Substitutions in a nanobody designed against ZnuC

The target was ZnuC, the ATP-binding protein of a zinc ABC transporter from Actinomycetes.

Target sequence: MTSSETPVLGLSGAAFGYDGNPVVSGVDLTVSRGEVVAVLGPNGSGKTTLVTGLLGLSEHLGGQVEILGTPLARLTDRTRLGYVPQRHTLGGGVRSTVSEVVATGLLASRPWWRPAGHTDRAAVERALDAVGLADRARFDVATLSGGQQRRVLIARALVAGPEVIVMDEPTAGVDRASQGVLAGVLQRLGRGGTTMLVVTHELAALRGVVDRIVEIDTGHVTFDGTPQAYADHQGEQARSVGRGAA

Starting nanobody, numbered sequentially along the chain: QVQLVESVGGLVQPGDSLRLSCAASGPTSGIVTIAWFRQVPGKEREFVSHISVLGSTNYADSVEGRFTISRDSAKRTVYLQMNTLAPEDTAAYYCAALVLRGGYYYGFDEYNSWGQGTLVTVSS

Modelled complex:
Amino acid sequence: MTSSETPVLGLSGAAFGYDGNPVVSGVDLTVSRGEVVAVLGPNGSGKTTLVTGLLGLSEHLGGQVEILGTPLARLTDRTRLGYVPQRHTLGGGVRSTVSEVVATGLLASRPWWRPAGHTDRAAVERALDAVGLADRARFDVATLSGGQQRRVLIARALVAGPEVIVMDEPTAGVDRASQGVLAGVLQRLGRGGTTMLVVTHELAALRGVVDRIVEIDTGHVTFDGTPQAYADHQGEQARSVGRGAA
Amino acid sequence: QVQLVESVGGLVQPGDSLRLSCAASGPTSGIVTIAWFRQVPGKEREFVSHISVLGSTNYADSVEGRFTISRDSAKRTVYLQMNTLAPEDTAAYYCAALVLRGGYYYGFDEYNSWGQGTLVTVSS
Repeated sequence: MTSSETPVLGLSGAAFGYDGNPVVSGVDLTVSRGEVVAVLGPNGSGKTTLVTGLLGLSEHLGGQVEILGTPLARLTDRTRLGYVPQRHTLGGGVRSTVSEVVATGLLASRPWWRPAGHTDRAAVERALDAVGLADRARFDVATLSGGQQRRVLIARALVAGPEVIVMDEPTAGVDRASQGVLAGVLQRLGRGGTTMLVVTHELAALRGVVDRIVEIDTGHVTFDGTPQAYADHQGEQARSVGRGAA
Repeated sequence: QVQLVESVGGLVQPGDSLRLSCAASGPTSGIVTIAWFRQVPGKEREFVSHISVLGSTNYADSVEGRFTISRDSAKRTVYLQMNTLAPEDTAAYYCAALVLRGGYYYGFDEYNSWGQGTLVTVSS
């Protein structure tokens, strides 16, 4: 069965990089509504540059990049794309409560100078509930564990009701117990119909969460398929490596 | 780039009140939060108060109950009302903003736009 719906993300021959130099190129990738897609690759493969390209933070150097059929260059409502960064500075120099951090996800559609309304506060409460942090809303975010801070960032990405959330290494640097809680949150979001693109260098913490794996190696897509097809792909590659050089 | 301009401070007596303003100009739609800090010469800058995107306010313990932060959306201005001033409140007061970079907020690194500061002196 193939979907005829417009993809949430549509990349056709896409290239991104810096100073006119592509780091990742020829990317063909579609993400359908409700899909949870893992973008897998080693450090240095171009996966972070793909993420920053989608956000407009690295250069779009070629091909087509669309969100619900709208070219990225013409996208005026950035809240359609939620972002969960790998690195965060919630314990940095800006003191904030959990609810204040989540509310910053509304700024693209609700400017700071407009008083917050009941709808804004309700959206923050729903986002925090979705990640299991409703009882922490008034806490200083710096007092939370790293895993809890990661969930605050997920809530921030959810709060404006985005079409897709892009996550950069959401399990990296999180202790094993916290990774389990985080994977449970992601699983519930996916089952609830949230569209997610999860960029990672390892799948272990995300087993049972993802619907599809896209592998990037040396700046190019080298696999796109189900987790089962990926397992078969890896078995075939292991046999090929064992034949030796001719 | 966002510009922040504080009102003129002053010399006051203990127990007096003073209101500072911070007028924002430029691309102010990217402002995440605005805060007041103060600094006594030779000491580190100290947080005084902030007003968040939700309109929530927070205060340092040393000023809570005496100082009030507020905003006027039409004027793009944040105020610090300072009541019951004491000699310990003598400092340079700075308005600061966290402003988004590149159209996406990325995190809470540090305040990245600062006013030039204004001196408040409470005589002893």

All structures and binding effects described here, however plausible, were computed rather than measured.

Trial 1. Asn58→Trp replaced a CDR2 residue that only grazed the target's Arg95. The substitution produced tighter predicted binding and became the running best. Trp58 lay against Arg95, probably because its broad ring could cover an arginine side chain that the short amide had hardly reached.

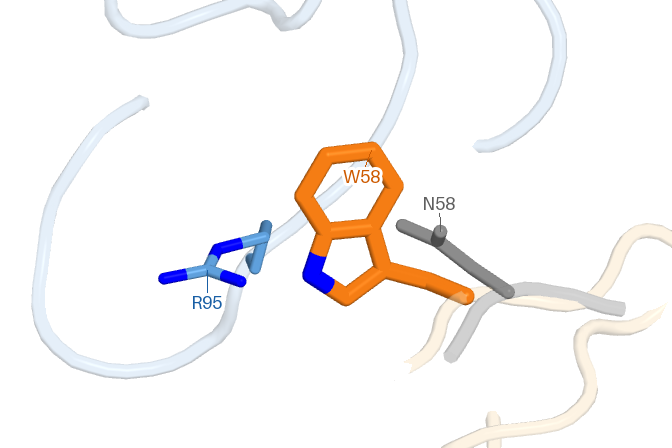
Asn58→Trp beside target Arg95, with the old side chain in gray, the new one in orange and target residues in blue. Dashes in these pictures mark polar contacts in a single prediction; the text counts only contacts that most of the models share.

Trial 2. Tyr105→Trp changed a CDR3 residue in marginal contact with the target's Arg156. It made for an essentially unchanged binder in the prediction and was not kept. Trp105 met target Leu57 and Tyr83, but the neighboring binder Tyr104 left Leu55 and Tyr83, so gains and losses may have canceled.

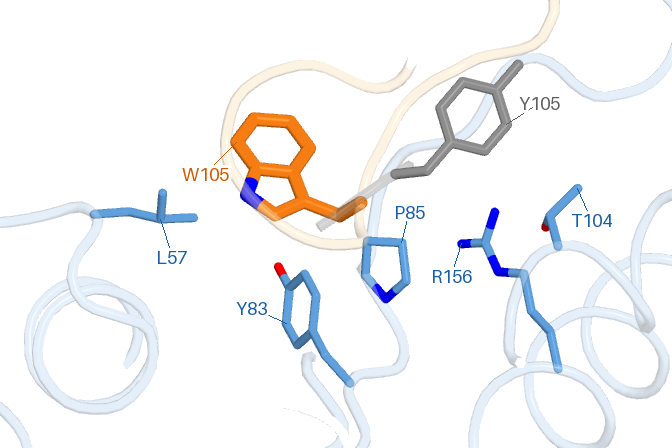
Tyr105→Trp with target Leu57, Tyr83 and Arg156.

Trial 3. Ile51→Val shortened a CDR2 side chain resting against the target's Trp112. Predicted binding went down, and Ile51 stayed. Valine still reached Trp112, while binder Val78 lost touch with target Trp113. The fit around these tryptophans may have depended on the exact size of isoleucine.

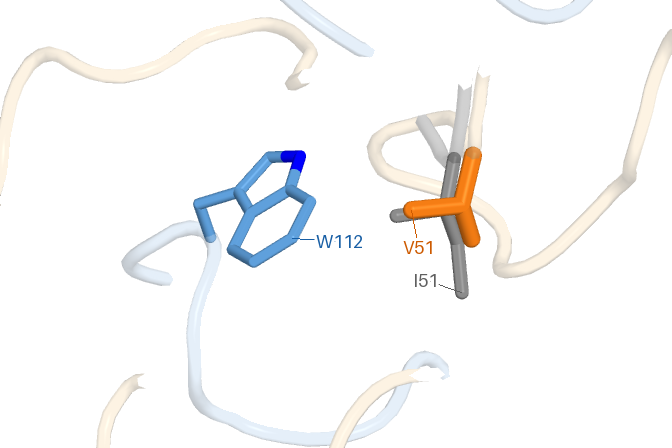
Ile51→Val next to target Trp112.

Trial 4. Leu54→Gln altered a CDR2 residue that contacted the target's Ser99 and Ala103 and formed a backbone hydrogen bond with Arg121. Against the running best, it likely lost on binding by a wide margin. Gln54 touched Glu100 and Ala103, but the bond to Arg121 was gone, as was one between binder Val32 and target Trp112. A polar amide was presumably a poor replacement for leucine against this helical surface.

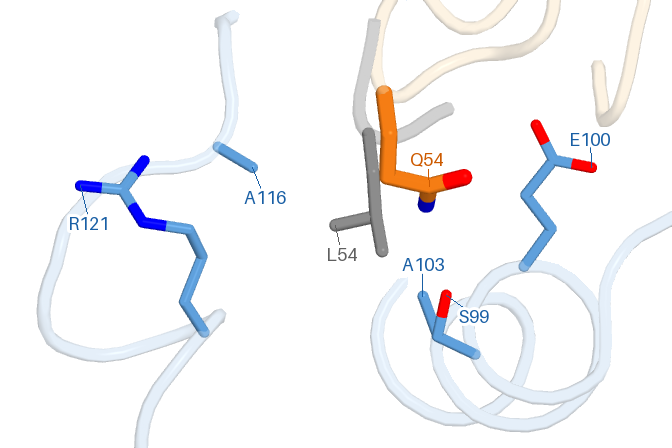
Leu54→Gln among target Ser99, Glu100, Ala103 and Arg121.

Trial 5. Leu54→Gly removed the same side chain from its place beside target Ser99 and Ala103. The result was weaker predicted binding. Gly54 merely brushed Glu100, and binder Phe108 lost its backbone hydrogen bonds with target Gly93 and Val94. Leucine was retained, and both replacements suggested a need for nonpolar bulk, with a polar group costing more than an empty space.

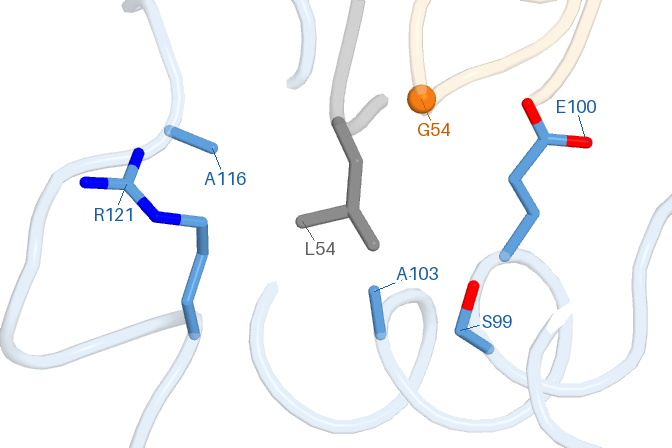
Leu54→Gly among target Ser99, Glu100, Ala103 and Arg121.

Trial 6. Gly102→Trp added a large ring at a CDR3 position that had no lasting contact with the target. The modelled binder was neither better nor worse, and Gly102 stayed. Trp102 reached target Arg78 while binder Tyr104 gave up Arg78 and Leu55 for Leu57, which looked more like an exchange of contacts than a gain.

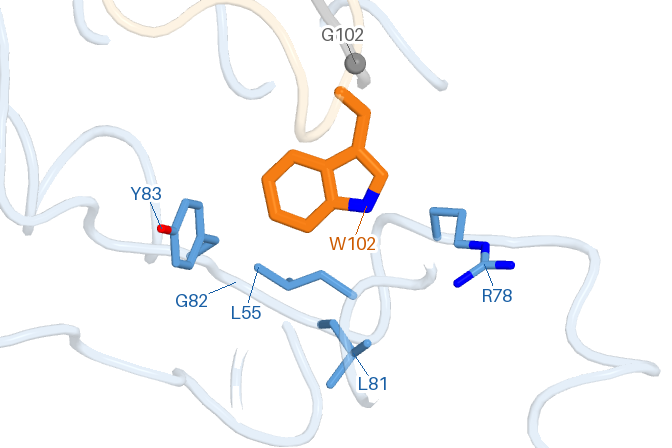
Gly102→Trp near target Leu55 and Arg78, with the old binder laid onto the new pose.

Trial 7. Tyr106→Phe removed the hydroxyl from a CDR3 ring lying against the target's Pro85. Predicted binding stayed about level, and the running best stood. Phe106 kept the proline contact, so the hydroxyl apparently contributed little.

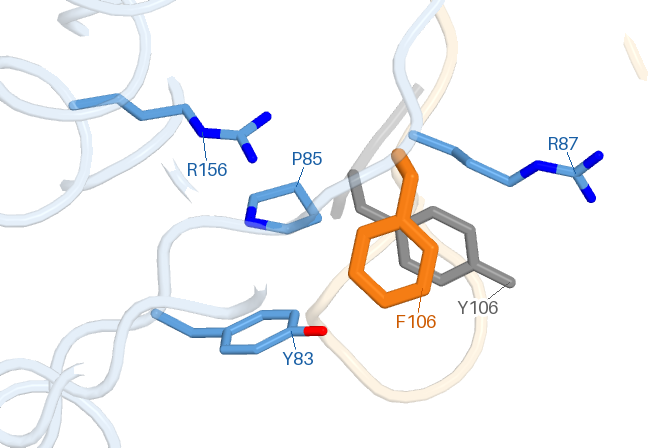
Tyr106→Phe with target Tyr83, Pro85 and Arg87.

Trial 8. Val53→Leu lengthened a CDR2 side chain that touched the target's helical Ala103 and Leu107 and its loop residue Trp112. It likely beat the running best on binding by a large margin and was carried forward. Leu53 sat against Leu107 and Trp112. Nearby, binder His50 gained contact with target Glu100, and Leu54 shifted from Ser99 to Ala116 and Asp120. The longer hydrocarbon probably filled the space between helix and loop better and reseated CDR2.

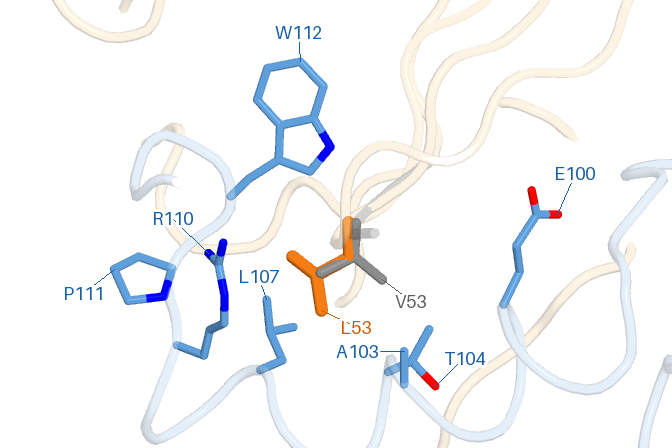
Val53→Leu among target Ala103, Leu107 and Trp112.

Trial 9. Leu53→His put a polar ring where leucine met target Leu107 and Trp112. It produced weaker predicted binding and was dropped. His53 kept both contacts, added Ala103 and Thr104, and hydrogen-bonded to the backbone of Glu100, although binder Val32 lost Leu107. The wider reach evidently did not compensate, perhaps because polar atoms were buried in a largely nonpolar site.

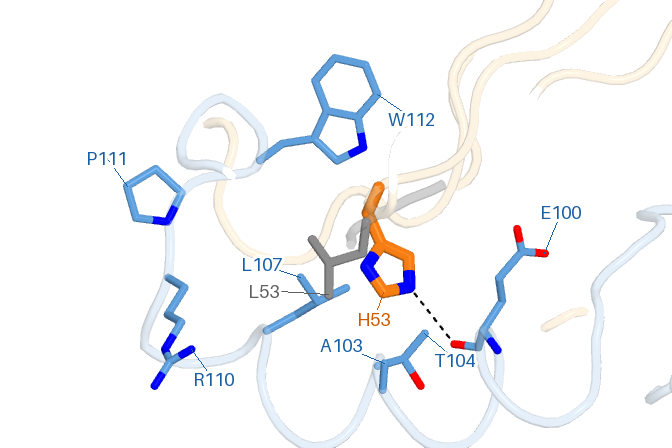
Leu53→His among target Glu100, Ala103, Thr104, Leu107 and Trp112.

Trial 10. His50→Val replaced a CDR2 residue that lay against the target's Glu100 and hydrogen-bonded to it. This made for a much worse predicted binder, so His50 stayed. Val50 made no sustained contact with the target, and binder Leu54 slipped away from Ala116 and Asp120. Short and unable to donate a side-chain hydrogen bond, valine probably could not stand in as a partner for the glutamate.

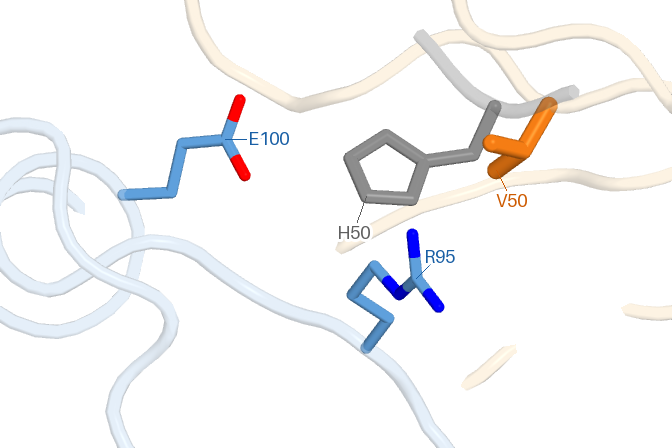
His50→Val near target Arg95 and Glu100.

Trial 11. Leu53→Thr placed a small hydroxyl-bearing residue at the contact with target Leu107 and Trp112. Predicted binding fell sharply, and leucine was kept. Thr53 touched only Trp112, while binder Val32 lost Leu107 and His50 lost Glu100. Threonine appeared both too short and too polar for the site.

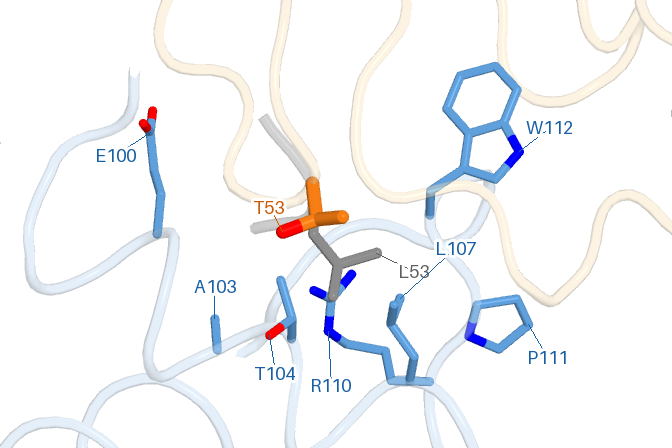
Leu53→Thr among target Glu100, Leu107 and Trp112.

Trial 12. Asp109→Ala trimmed a CDR3 residue that touched the target's Thr89 and made backbone hydrogen bonds with Thr89 and Gly93. It likely tied with the running best on binding and was not adopted. Ala109 preserved all these interactions, suggesting that they relied on the main chain and did not need the negative charge.

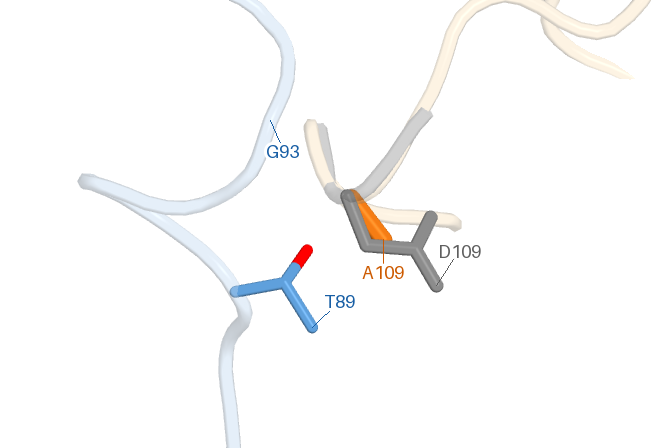
Asp109→Ala beside target Thr89 and Gly93.

Trial 13. Leu53→Gln introduced a flexible amide in place of the leucine adjoining target Leu107 and Trp112. Predicted binding was much weaker, and the running best was unchanged. Gln53 contacted Ala103 and Trp112 but not Leu107, and binder His50 again lost Glu100. Since glutamine is long enough to replace leucine, the series pointed to nonpolar character as well as length at this position.

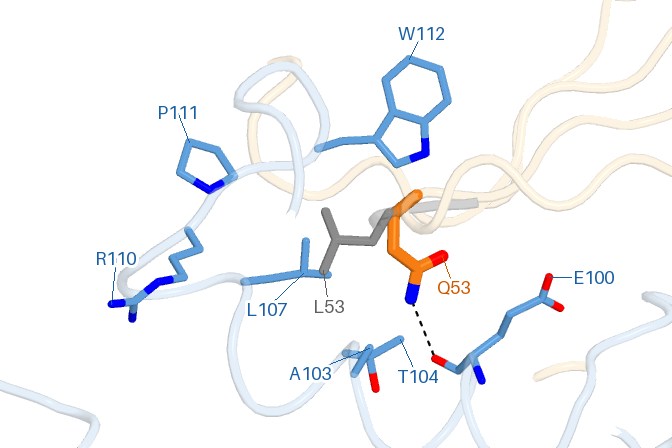
Leu53→Gln among target Glu100, Ala103, Leu107 and Trp112.

Trial 14. Asp109→Leu put a branched hydrocarbon at the position whose backbone bonded to target Thr89 and Gly93. It made for a far poorer binder in the model and was discarded. Leu109 lost those bonds and only skimmed Ser96, and contacts also changed in CDR1 and CDR2. Because alanine had been tolerated, the likely cause was added nonpolar bulk displacing the loop, rather than loss of the charge.

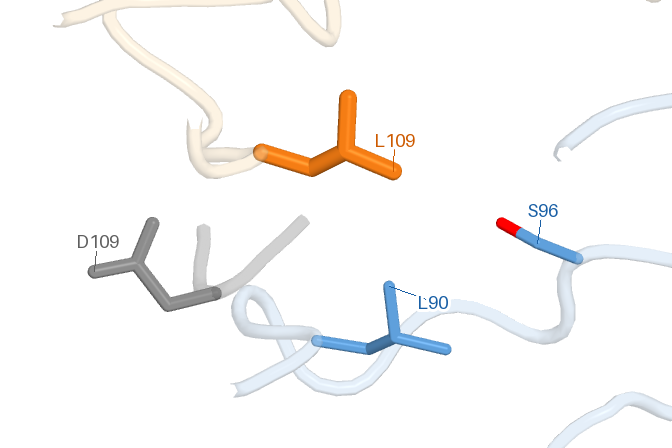
Asp109→Leu near target Leu90 and Ser96, with the old binder laid onto the new pose.

Trial 15. Ile51→Trp enlarged the CDR2 side chain that bordered target Trp112. Predicted binding dropped steeply, and isoleucine remained. Trp51 had no stable target contact, and binder Ala24 and Thr28 both lost hold of target Trp113. The ring was probably too large for a position where the smaller valine had also fallen short.

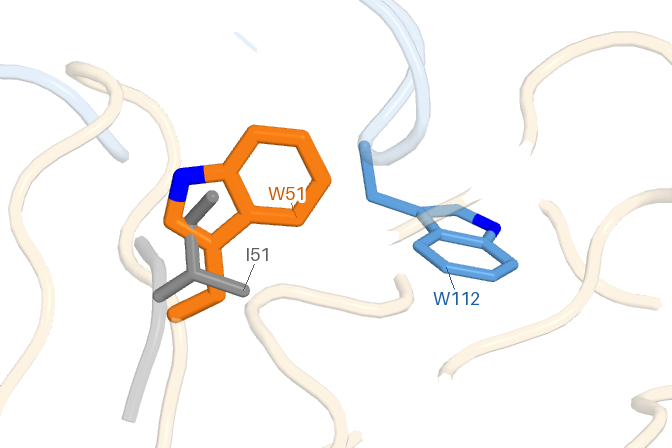
Ile51→Trp near target Trp112.

Trial 16. Thr33→Lys changed a CDR1 residue that had only slight contact with the target's Trp112. It likely won on binding and became the running best. Lys33 ran along target Val94, hydrogen-bonded to Ser96 and the backbone of Arg95, and formed a salt bridge with Glu100. Its long chain seemed able to deliver a positive charge to a cluster of oxygen atoms beyond the reach of threonine.

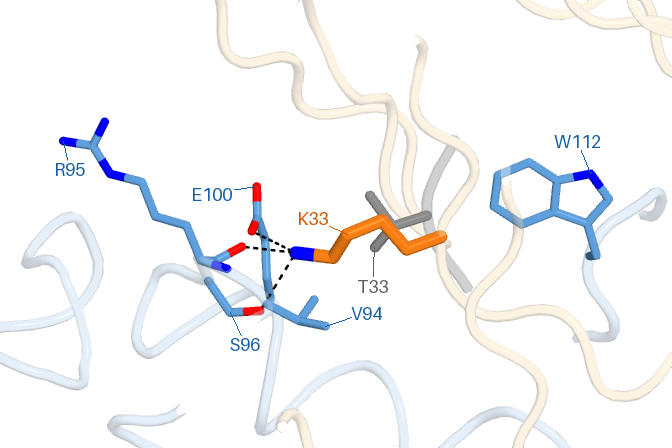
Thr33→Lys with target Val94, Arg95, Ser96, Glu100 and Trp112.

Trial 17. Ile34→Val shortened another CDR1 residue adjoining target Trp112. It left predicted binding largely unaltered and was not carried forward. Val34 still touched Trp112, and binder Leu100 gained contact with target Leu107. The extra carbon of isoleucine appeared to be dispensable here.

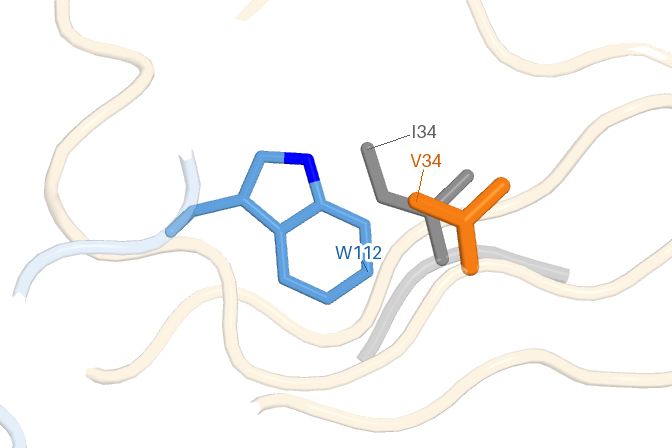
Ile34→Val next to target Trp112.

The best design overall was that of trial 16, which combined Thr33→Lys, Val53→Leu and Asn58→Trp. It was predicted to bind far better than the starting nanobody, with a confidently modelled interface.

Final sequence: QVQLVESVGGLVQPGDSLRLSCAASGPTSGIVKIAWFRQVPGKEREFVSHISLLGSTWYADSVEGRFTISRDSAKRTVYLQMNTLAPEDTAAYYCAALVLRGGYYYGFDEYNSWGQGTLVTVSS

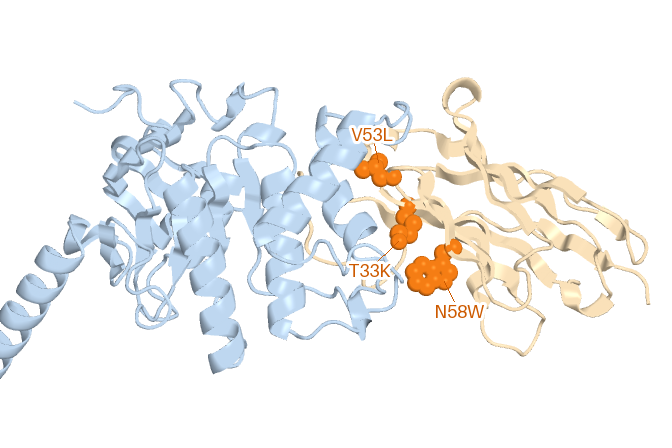
The whole final complex, with the target in pale blue, the binder in pale orange and the side chains that differ from the start as orange spheres.

Overall, the predictions favored well-fitted aliphatic side chains against the target's Ala103, Leu107 and Trp112. Leucine was the best residue tried at binder positions 53 and 54, and isoleucine at 51, while position 34 accepted isoleucine or valine. Binder Ile31 and Val32 added to this nonpolar patch, and Thr28 and the framework residues Arg71, Ser73 and Arg76 held the target's Trp112–Trp113 loop, although none of these was varied.

Around target Glu100, the predictions favored hydrogen-bond donors and positive charge, supplied by binder His50 and Lys33, with a broad aromatic ring at position 58 against target Arg95. In CDR3, they favored preserving the backbone hydrogen bonds from positions 108 and 109 to the target loop spanning Thr89 to Val94, with either aspartate or alanine at 109.

The changes to avoid, on these predictions, were polar residues at binder positions 53 and 54, shorter side chains at 51, 53 and 54, valine in place of His50, tryptophan at 51 and leucine at 109. Aromatic substitutions at 102, 105 and 106 offered no predicted gain, and extra contacts alone did not reliably signal a better design.